# Design review: a minibinder for a Megamonas PTS EIIA protein

The target was a PTS EIIA type-4 domain-containing protein from Megamonas.

Target sequence: MNKFFIKMQNIYGGCKMKFLLITHGNLAEGLLHSAKMLIGELKEVDFISFKETMGNEDLELLITNYINDNQSKELLIFTDILGGTPFNLSTLAAFEKNNIAILYGINLPTFIECYMNKDILTLDKMKKHILENASQTIGISDL

Starting binder sequence: SFSLADQRMFLRMMGQIVELFEELFAEGKKNGKKSPKAKEIIKQIYEADKLEEDYWKEARKRA

Here is the predicted structure of the unmutated complex.
């Protein structure tokens, strides 16, 4: 293995971002299934389904454990709805952290766009990219 | 299926939580994220989120 290549990776810090999808029900799993159909296997992407059988405490524990296990990485958390429990608990867990961003209102084109830039953009640049492009992912056809 | 009254209550509860988050972010910027007021707002958000989920559970039984 070339020592120069290894040193370059260390200098740039191996800046891999992790993605976590948290949604009510099966939305996250279904979205990821659709994404795999379009762009193949996904790396560094996990999901948590907030199911009817779970208490808020169960979801909170899963979120905090995930964040603690990934403290050395940048983390983008995708949630389904602003003000829903996935958003509320992940935002509270991330409030005092500087390595985490929370997206709400996830859709398939936004997820794919984020994924295609996952290894290119830092978290701060990813947040700007999302805000600049999200409004273009929902429209009404000119029939 | 959820009644119209239950659907409207869900929207109101989510809206209240969003307002509490706006207060939390403003407090964090003004006085720091660990201020006593920030901690109180955090408690209010946890309580509101639990009430929202408890409401959903009861409404589901009626649907």

Nothing was tested at the bench, so every structure and every effect on binding is a computed prediction.

## A48L

A48, on the binder's second helix, made no lasting contact with the target. Mutating it to leucine increased predicted affinity, and the variant became the current lead.

L48 did not engage the target either. Elsewhere, binder W56 met target E52, and binder D49 lost its hydrogen bond to target T85. These shifts do not clearly explain the gain.

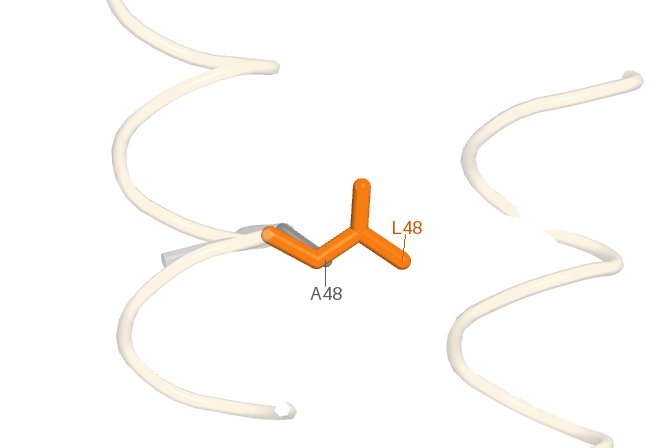
A48L, with the old side chain in gray and the new in orange; target residues, blue in close-ups, are too distant to appear here. These views use one predicted model apiece and draw its polar contacts as dashes; only those that persist from model to model count as bonds in the text.

## I45T

Binder I45, on the second helix, rested against target L92. The threonine variant scored below the current lead and was dropped.

T45 still reached L92, but among other shifts, binder Y46 and E53 lost their hydrogen bonds to target E60 and the N56 backbone, respectively. A smaller, polar side chain probably covered the leucine less well.

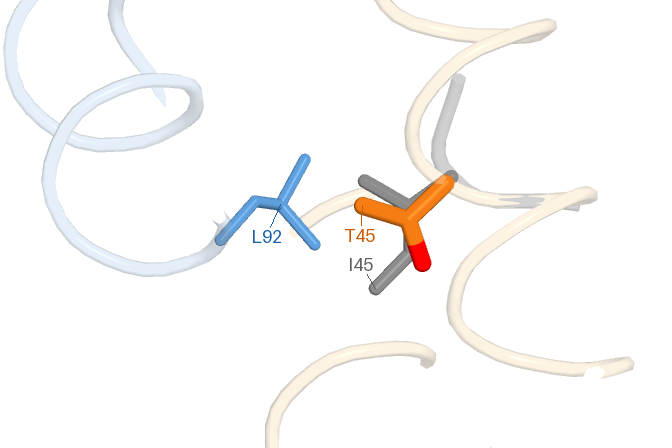
I45T beside target L92.

## K33V and I42F

K33, in the binder's loop, lay against target F95 and E96 and hydrogen-bonded to the F95 backbone. Binder I42, on the second helix, touched target L92 and F95. Together, K33V and I42F brought a predicted loss.

V33 kept the packing, but its side chain could not donate a hydrogen bond, and F42 touched only L92. Either mutation could have been responsible.

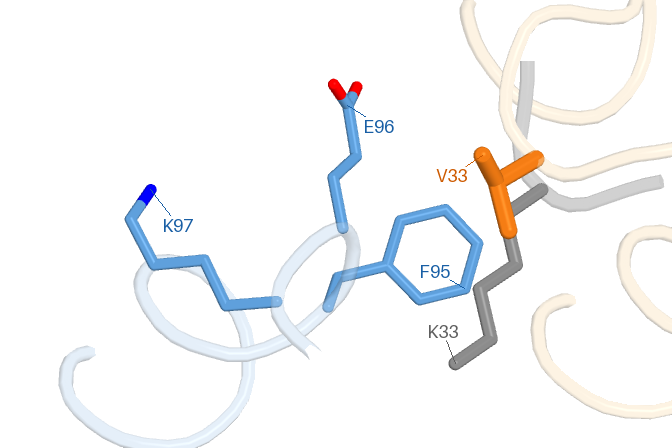
K33V with target F95, E96 and K97.

## I17L and K33P

This variant put leucine in place of first-helix I17, which grazed target G83 and N88, and proline in place of K33, the binder's link to the target F95 backbone. It underperformed the current lead in silico.

L17 settled against G83 and N88, while P33 stayed on target F95 and E96 without the hydrogen bond. Binder M14 left target I81 and G83, and binder K34 left E96. Proline may have reshaped the loop, though its effect was not isolated.

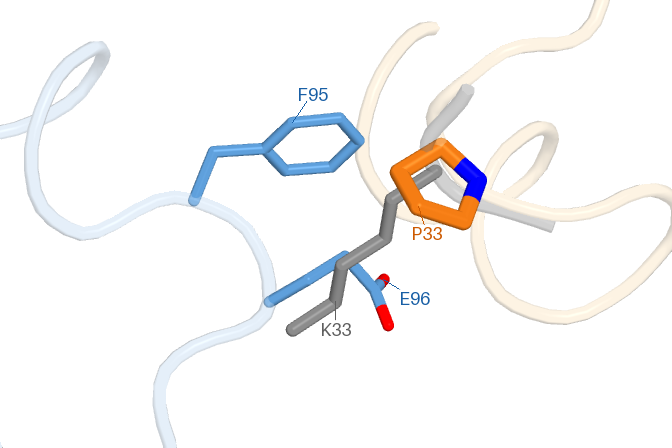
K33P near target F95 and E96, with the old binder laid onto the new pose.

## L24Y

L24, on the binder's first helix, leaned on the ring of target F95. With tyrosine there, predicted affinity decreased sharply.

The variant could not be placed reliably on the target, so its contacts are unknown. One possibility is that the longer, rigid side chain did not fit beside F95.

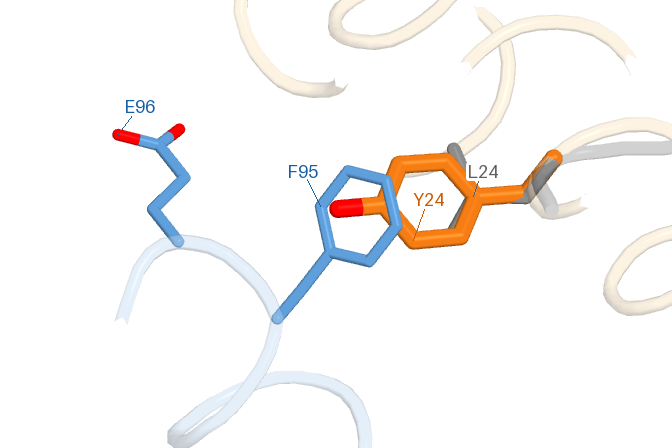
L24Y near target F95 and E96, with the variant laid onto the earlier design's pose.

## L24I and Y46Q

Binder L24, next to target F95, became isoleucine, and second-helix Y46 became glutamine. The tyrosine had touched target L92 and E60 and hydrogen-bonded to the latter. This pair was predicted to bind much more weakly than the current lead.

I24 still met F95, whereas Q46 lost E60 and only brushed L92. Binder K33 also slipped off target E96. The contacts suggest that losing tyrosine's reach and nonpolar ring mattered, but isoleucine's branched shape may have contributed.

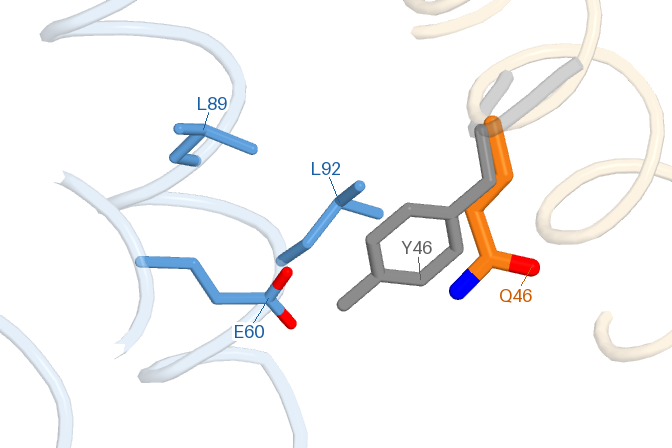
Y46Q with target E60, L89 and L92.

## F21D

F21 projected from the binder's first helix into a patch formed by target F87, N88, T91 and L92. Replacing it with aspartate produced a large predicted loss.

No dependable model of the complex emerged. A short, charged side chain would probably leave this largely nonpolar patch uncovered, and burying it would mean stripping away tightly held water.

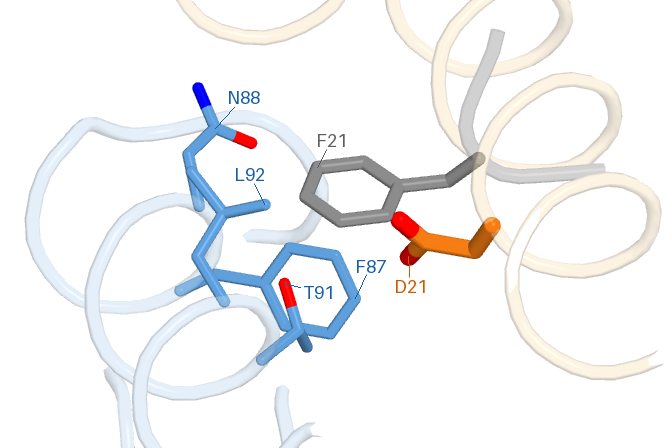
F21D with target F87, N88, T91 and L92.

## F21E

Glutamate, one carbon longer than aspartate, next replaced binder F21 and its contacts with target F87, N88, T91 and L92. The variant scored far below the current lead.

E21 retained only F87, and a new contact between binder E53 and target G55 did not compensate. As with aspartate, the likely cause was trading a broad aromatic surface for a charge.

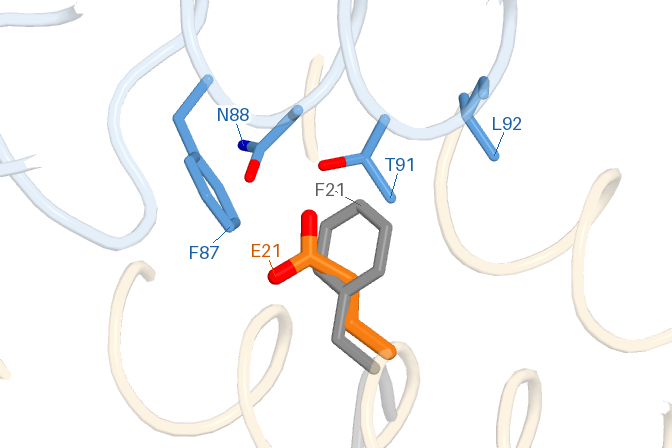
F21E with target F87, N88, T91 and L92.

## D49M and A63Q

In the current lead, second-helix D49 hydrogen-bonded to target N56, while A63, at the binder's C-terminus, had no stable target partner. With methionine and glutamine in their places, the design was predicted to bind more tightly. Both mutations were carried forward alongside A48L.

M49 hydrogen-bonded to N56 through its own backbone and laid its side chain across target N88 and L89. Q63 stayed out of the interface. Methionine's flexible, nonpolar reach is a plausible explanation, although neither mutation was tried alone.

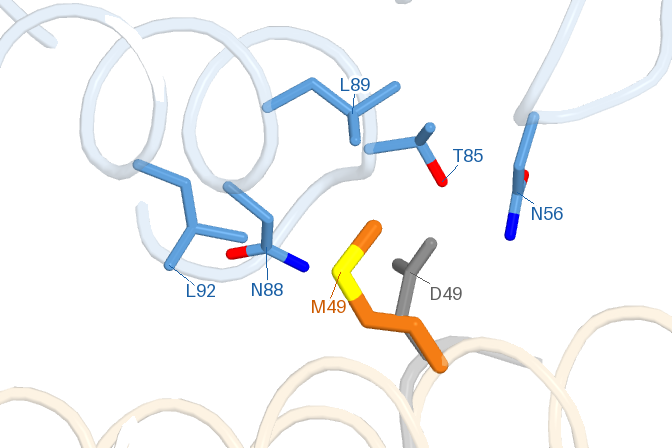
D49M among target N56, T85, N88, L89 and L92.

## G28A and K37E

Binder G28, on the first helix, skimmed target F95, and K37, on the second, had no regular contact with the target. Changing them to alanine and glutamate left predicted affinity about the same, and neither was kept.

The added methyl group of A28 reached F95, while E37 found no partner. The extra packing may have been worth little, or the charge reversal may have offset it.

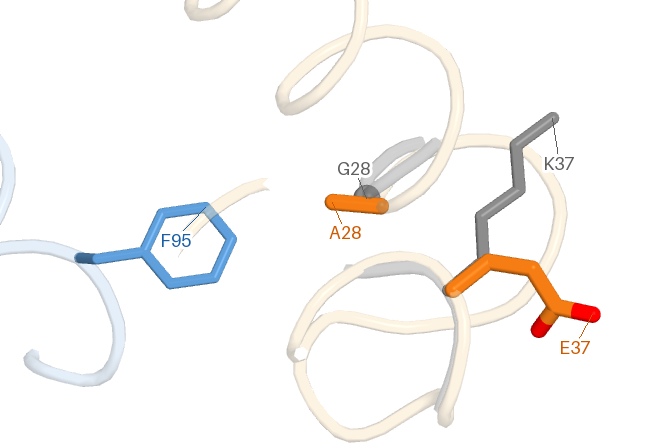
G28A and K37E, with target F95.

## F21L and E53D

Leucine replaced binder F21 on the target's F87, N88, T91 and L92 patch. Aspartate replaced second-helix E53, which touched target N56 and hydrogen-bonded to its backbone. Predicted affinity decreased steeply.

L21 reached the same residues as the ring had, and D53 stayed against N56 without the hydrogen bond. Binder I17 gained target N88, but binder K34 and I42 lost target E96 and L92, respectively. Leucine may have filled the patch less completely, and the shorter acid could also account for the loss.

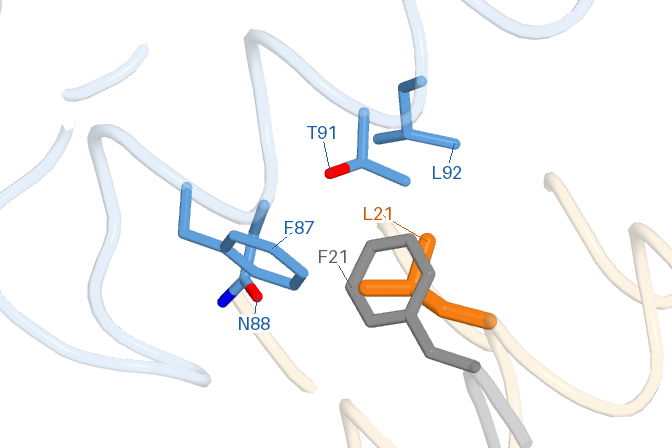
F21L against target F87, N88, T91 and L92.

## I17H and M49T

Binder I17, at the edge of target N88, became histidine, and binder M49, which spanned target N88 and L89, became threonine. In silico, the variant underperformed the current lead by a wide margin.

H17 packed against N88 and hydrogen-bonded to it. T49 preserved its backbone bond to target N56 but no longer covered N88 or L89. The new polar contact apparently could not make up for that packing, though histidine may have carried its own cost.

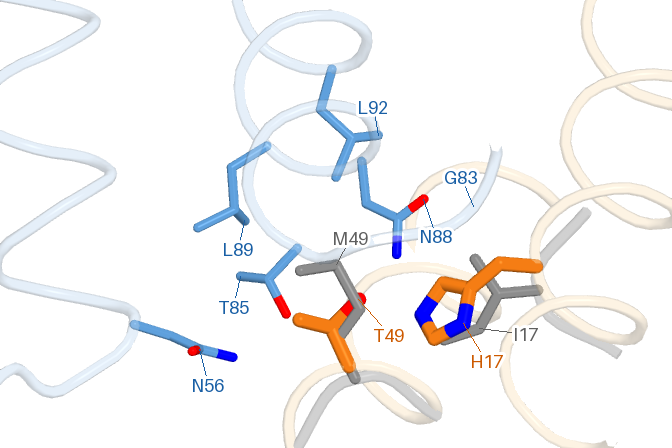
M49T and I17H with target N56, G83, T85, N88, L89 and L92.

## K33T and E53Y

Binder K33 and E53 hydrogen-bonded to the target backbone at F95 and N56, respectively. With threonine at 33 and tyrosine at 53, the design scored far below the current lead.

Both bonds disappeared. T33 remained against target F95 and E96, while Y53 lay on target G55 instead of N56. Long, flexible polar side chains were probably better able to reach those backbone groups, but the loss cannot be divided between the two positions.

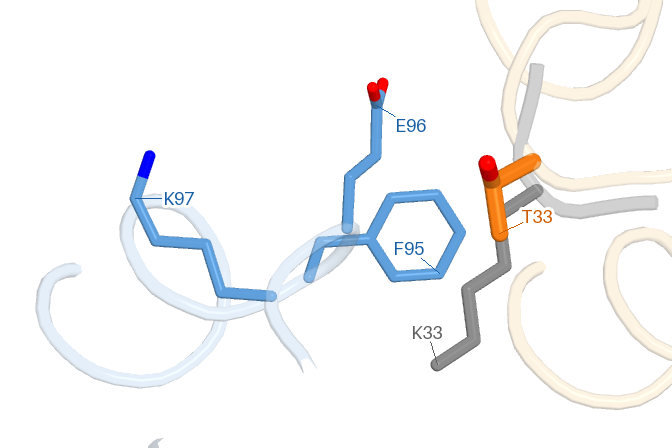
K33T beside target F95, E96 and K97.

## M49I and E52T

Isoleucine replaced binder M49, which lay over target N88 and L89. Threonine replaced the binder's own E52, a second-helix residue in faint contact with target T85. The result was a large predicted loss.

I49 held N88 but lost L89 and the backbone bond to target N56, and T52 made no lasting contact. Together with the M49T variant, this suggests that short, branched side chains suit position 49 poorly even when nonpolar, although both came with a second mutation.

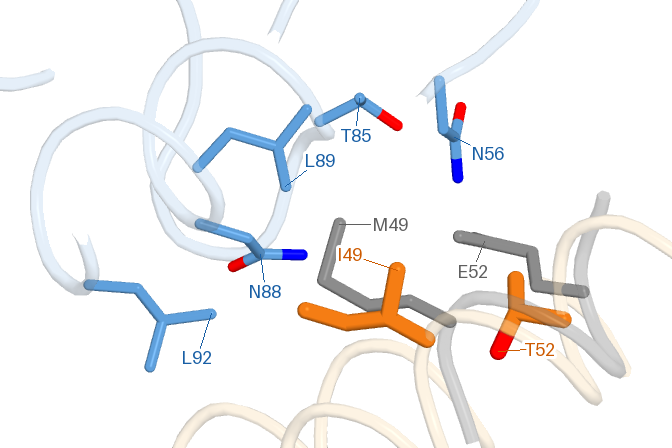
M49I and E52T with target N56, T85, N88, L89 and L92.

## G28A

Binder G28, which only just reached target F95, was now mutated to alanine alone. The variant scored about level with the current lead, which stayed in place.

A28 again met F95, while binder K33 lost its contact with target E96. With K37E absent, the methyl group evidently offered no net benefit, perhaps because one small contact was exchanged for another.

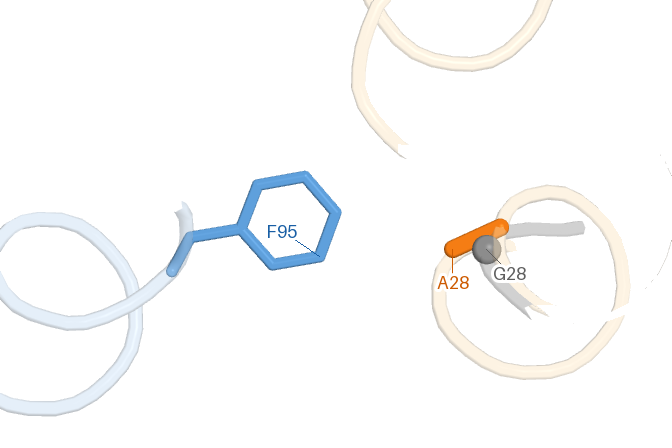
G28A next to target F95.

## Q44E and W56R

Neither Q44 nor W56, both on the binder's second helix, had a persistent target contact in the current lead. Mutating them to glutamate and arginine gave a predicted gain, and both were kept.

E44 and R56 did not engage the target either, so direct contacts do not explain the result. Altered surface charge or helix stability might have played a part.

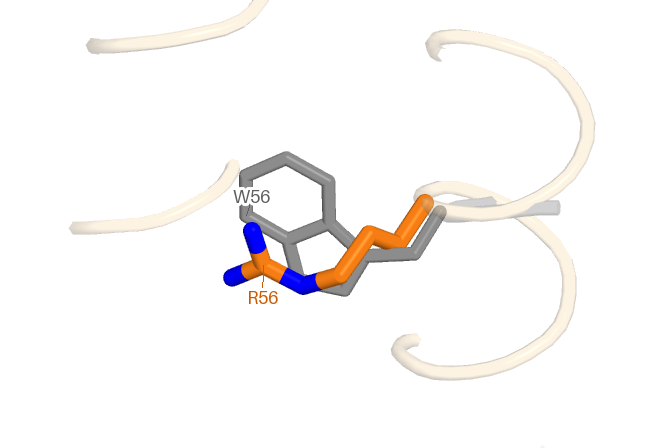
W56R, with no target residue near enough to be drawn.

## The final design: Q44E, A48L, D49M, W56R and A63Q

The best design overall combined these five mutations. It was predicted to bind far more tightly than the starting binder, and its interface was modelled with confidence.

Final binder sequence: SFSLADQRMFLRMMGQIVELFEELFAEGKKNGKKSPKAKEIIKEIYELMKLEEDYRKEARKRQ

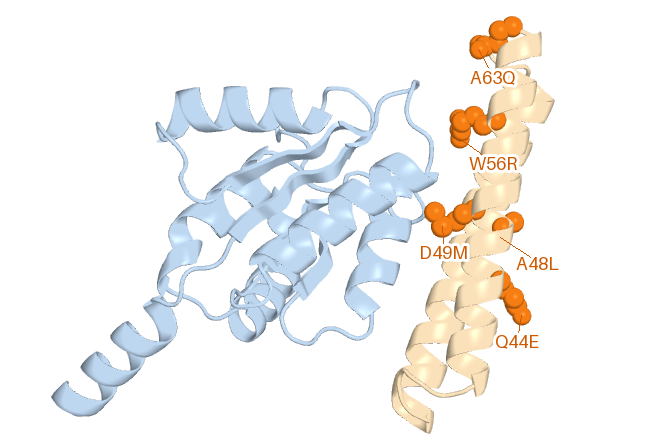
The final complex, with the target in pale blue, the binder in pale orange and side chains that differ from the start as orange spheres.

The predictions favored nonpolar coverage of the target helix bearing F87, N88, L89, T91, L92 and F95. At binder position 21 they preferred phenylalanine, with the clearest evidence coming from the two acidic replacements. Single mutations also supported L24 over tyrosine beside target F95, and I45 over threonine beside target L92. Paired mutations pointed to a long, flexible methionine at 49 that reached target L89. Binder F25 and I42 completed this surface, while binder M14 and V18 covered the target loop from I81 to G83.

Around that core, the favored design kept far-reaching polar contacts: binder K33 to the target F95 backbone, binder Y46 to target E60, and binder E53 to the target N56 backbone. Every variant that replaced one of these residues scored lower, though always with another mutation present. Binder R60 also formed a salt bridge with target E52 in the final model, but was never varied.

The predictions argued against charge at 21, a bulky ring at 24, a small polar residue at 45 and, less directly, short branched side chains at 49. Extra contact from positions 17 and 28 never came with a gain. Positions outside the interface changed in every improved variant, making them reasonable places to explore while preserving the nonpolar core and its surrounding hydrogen bonds.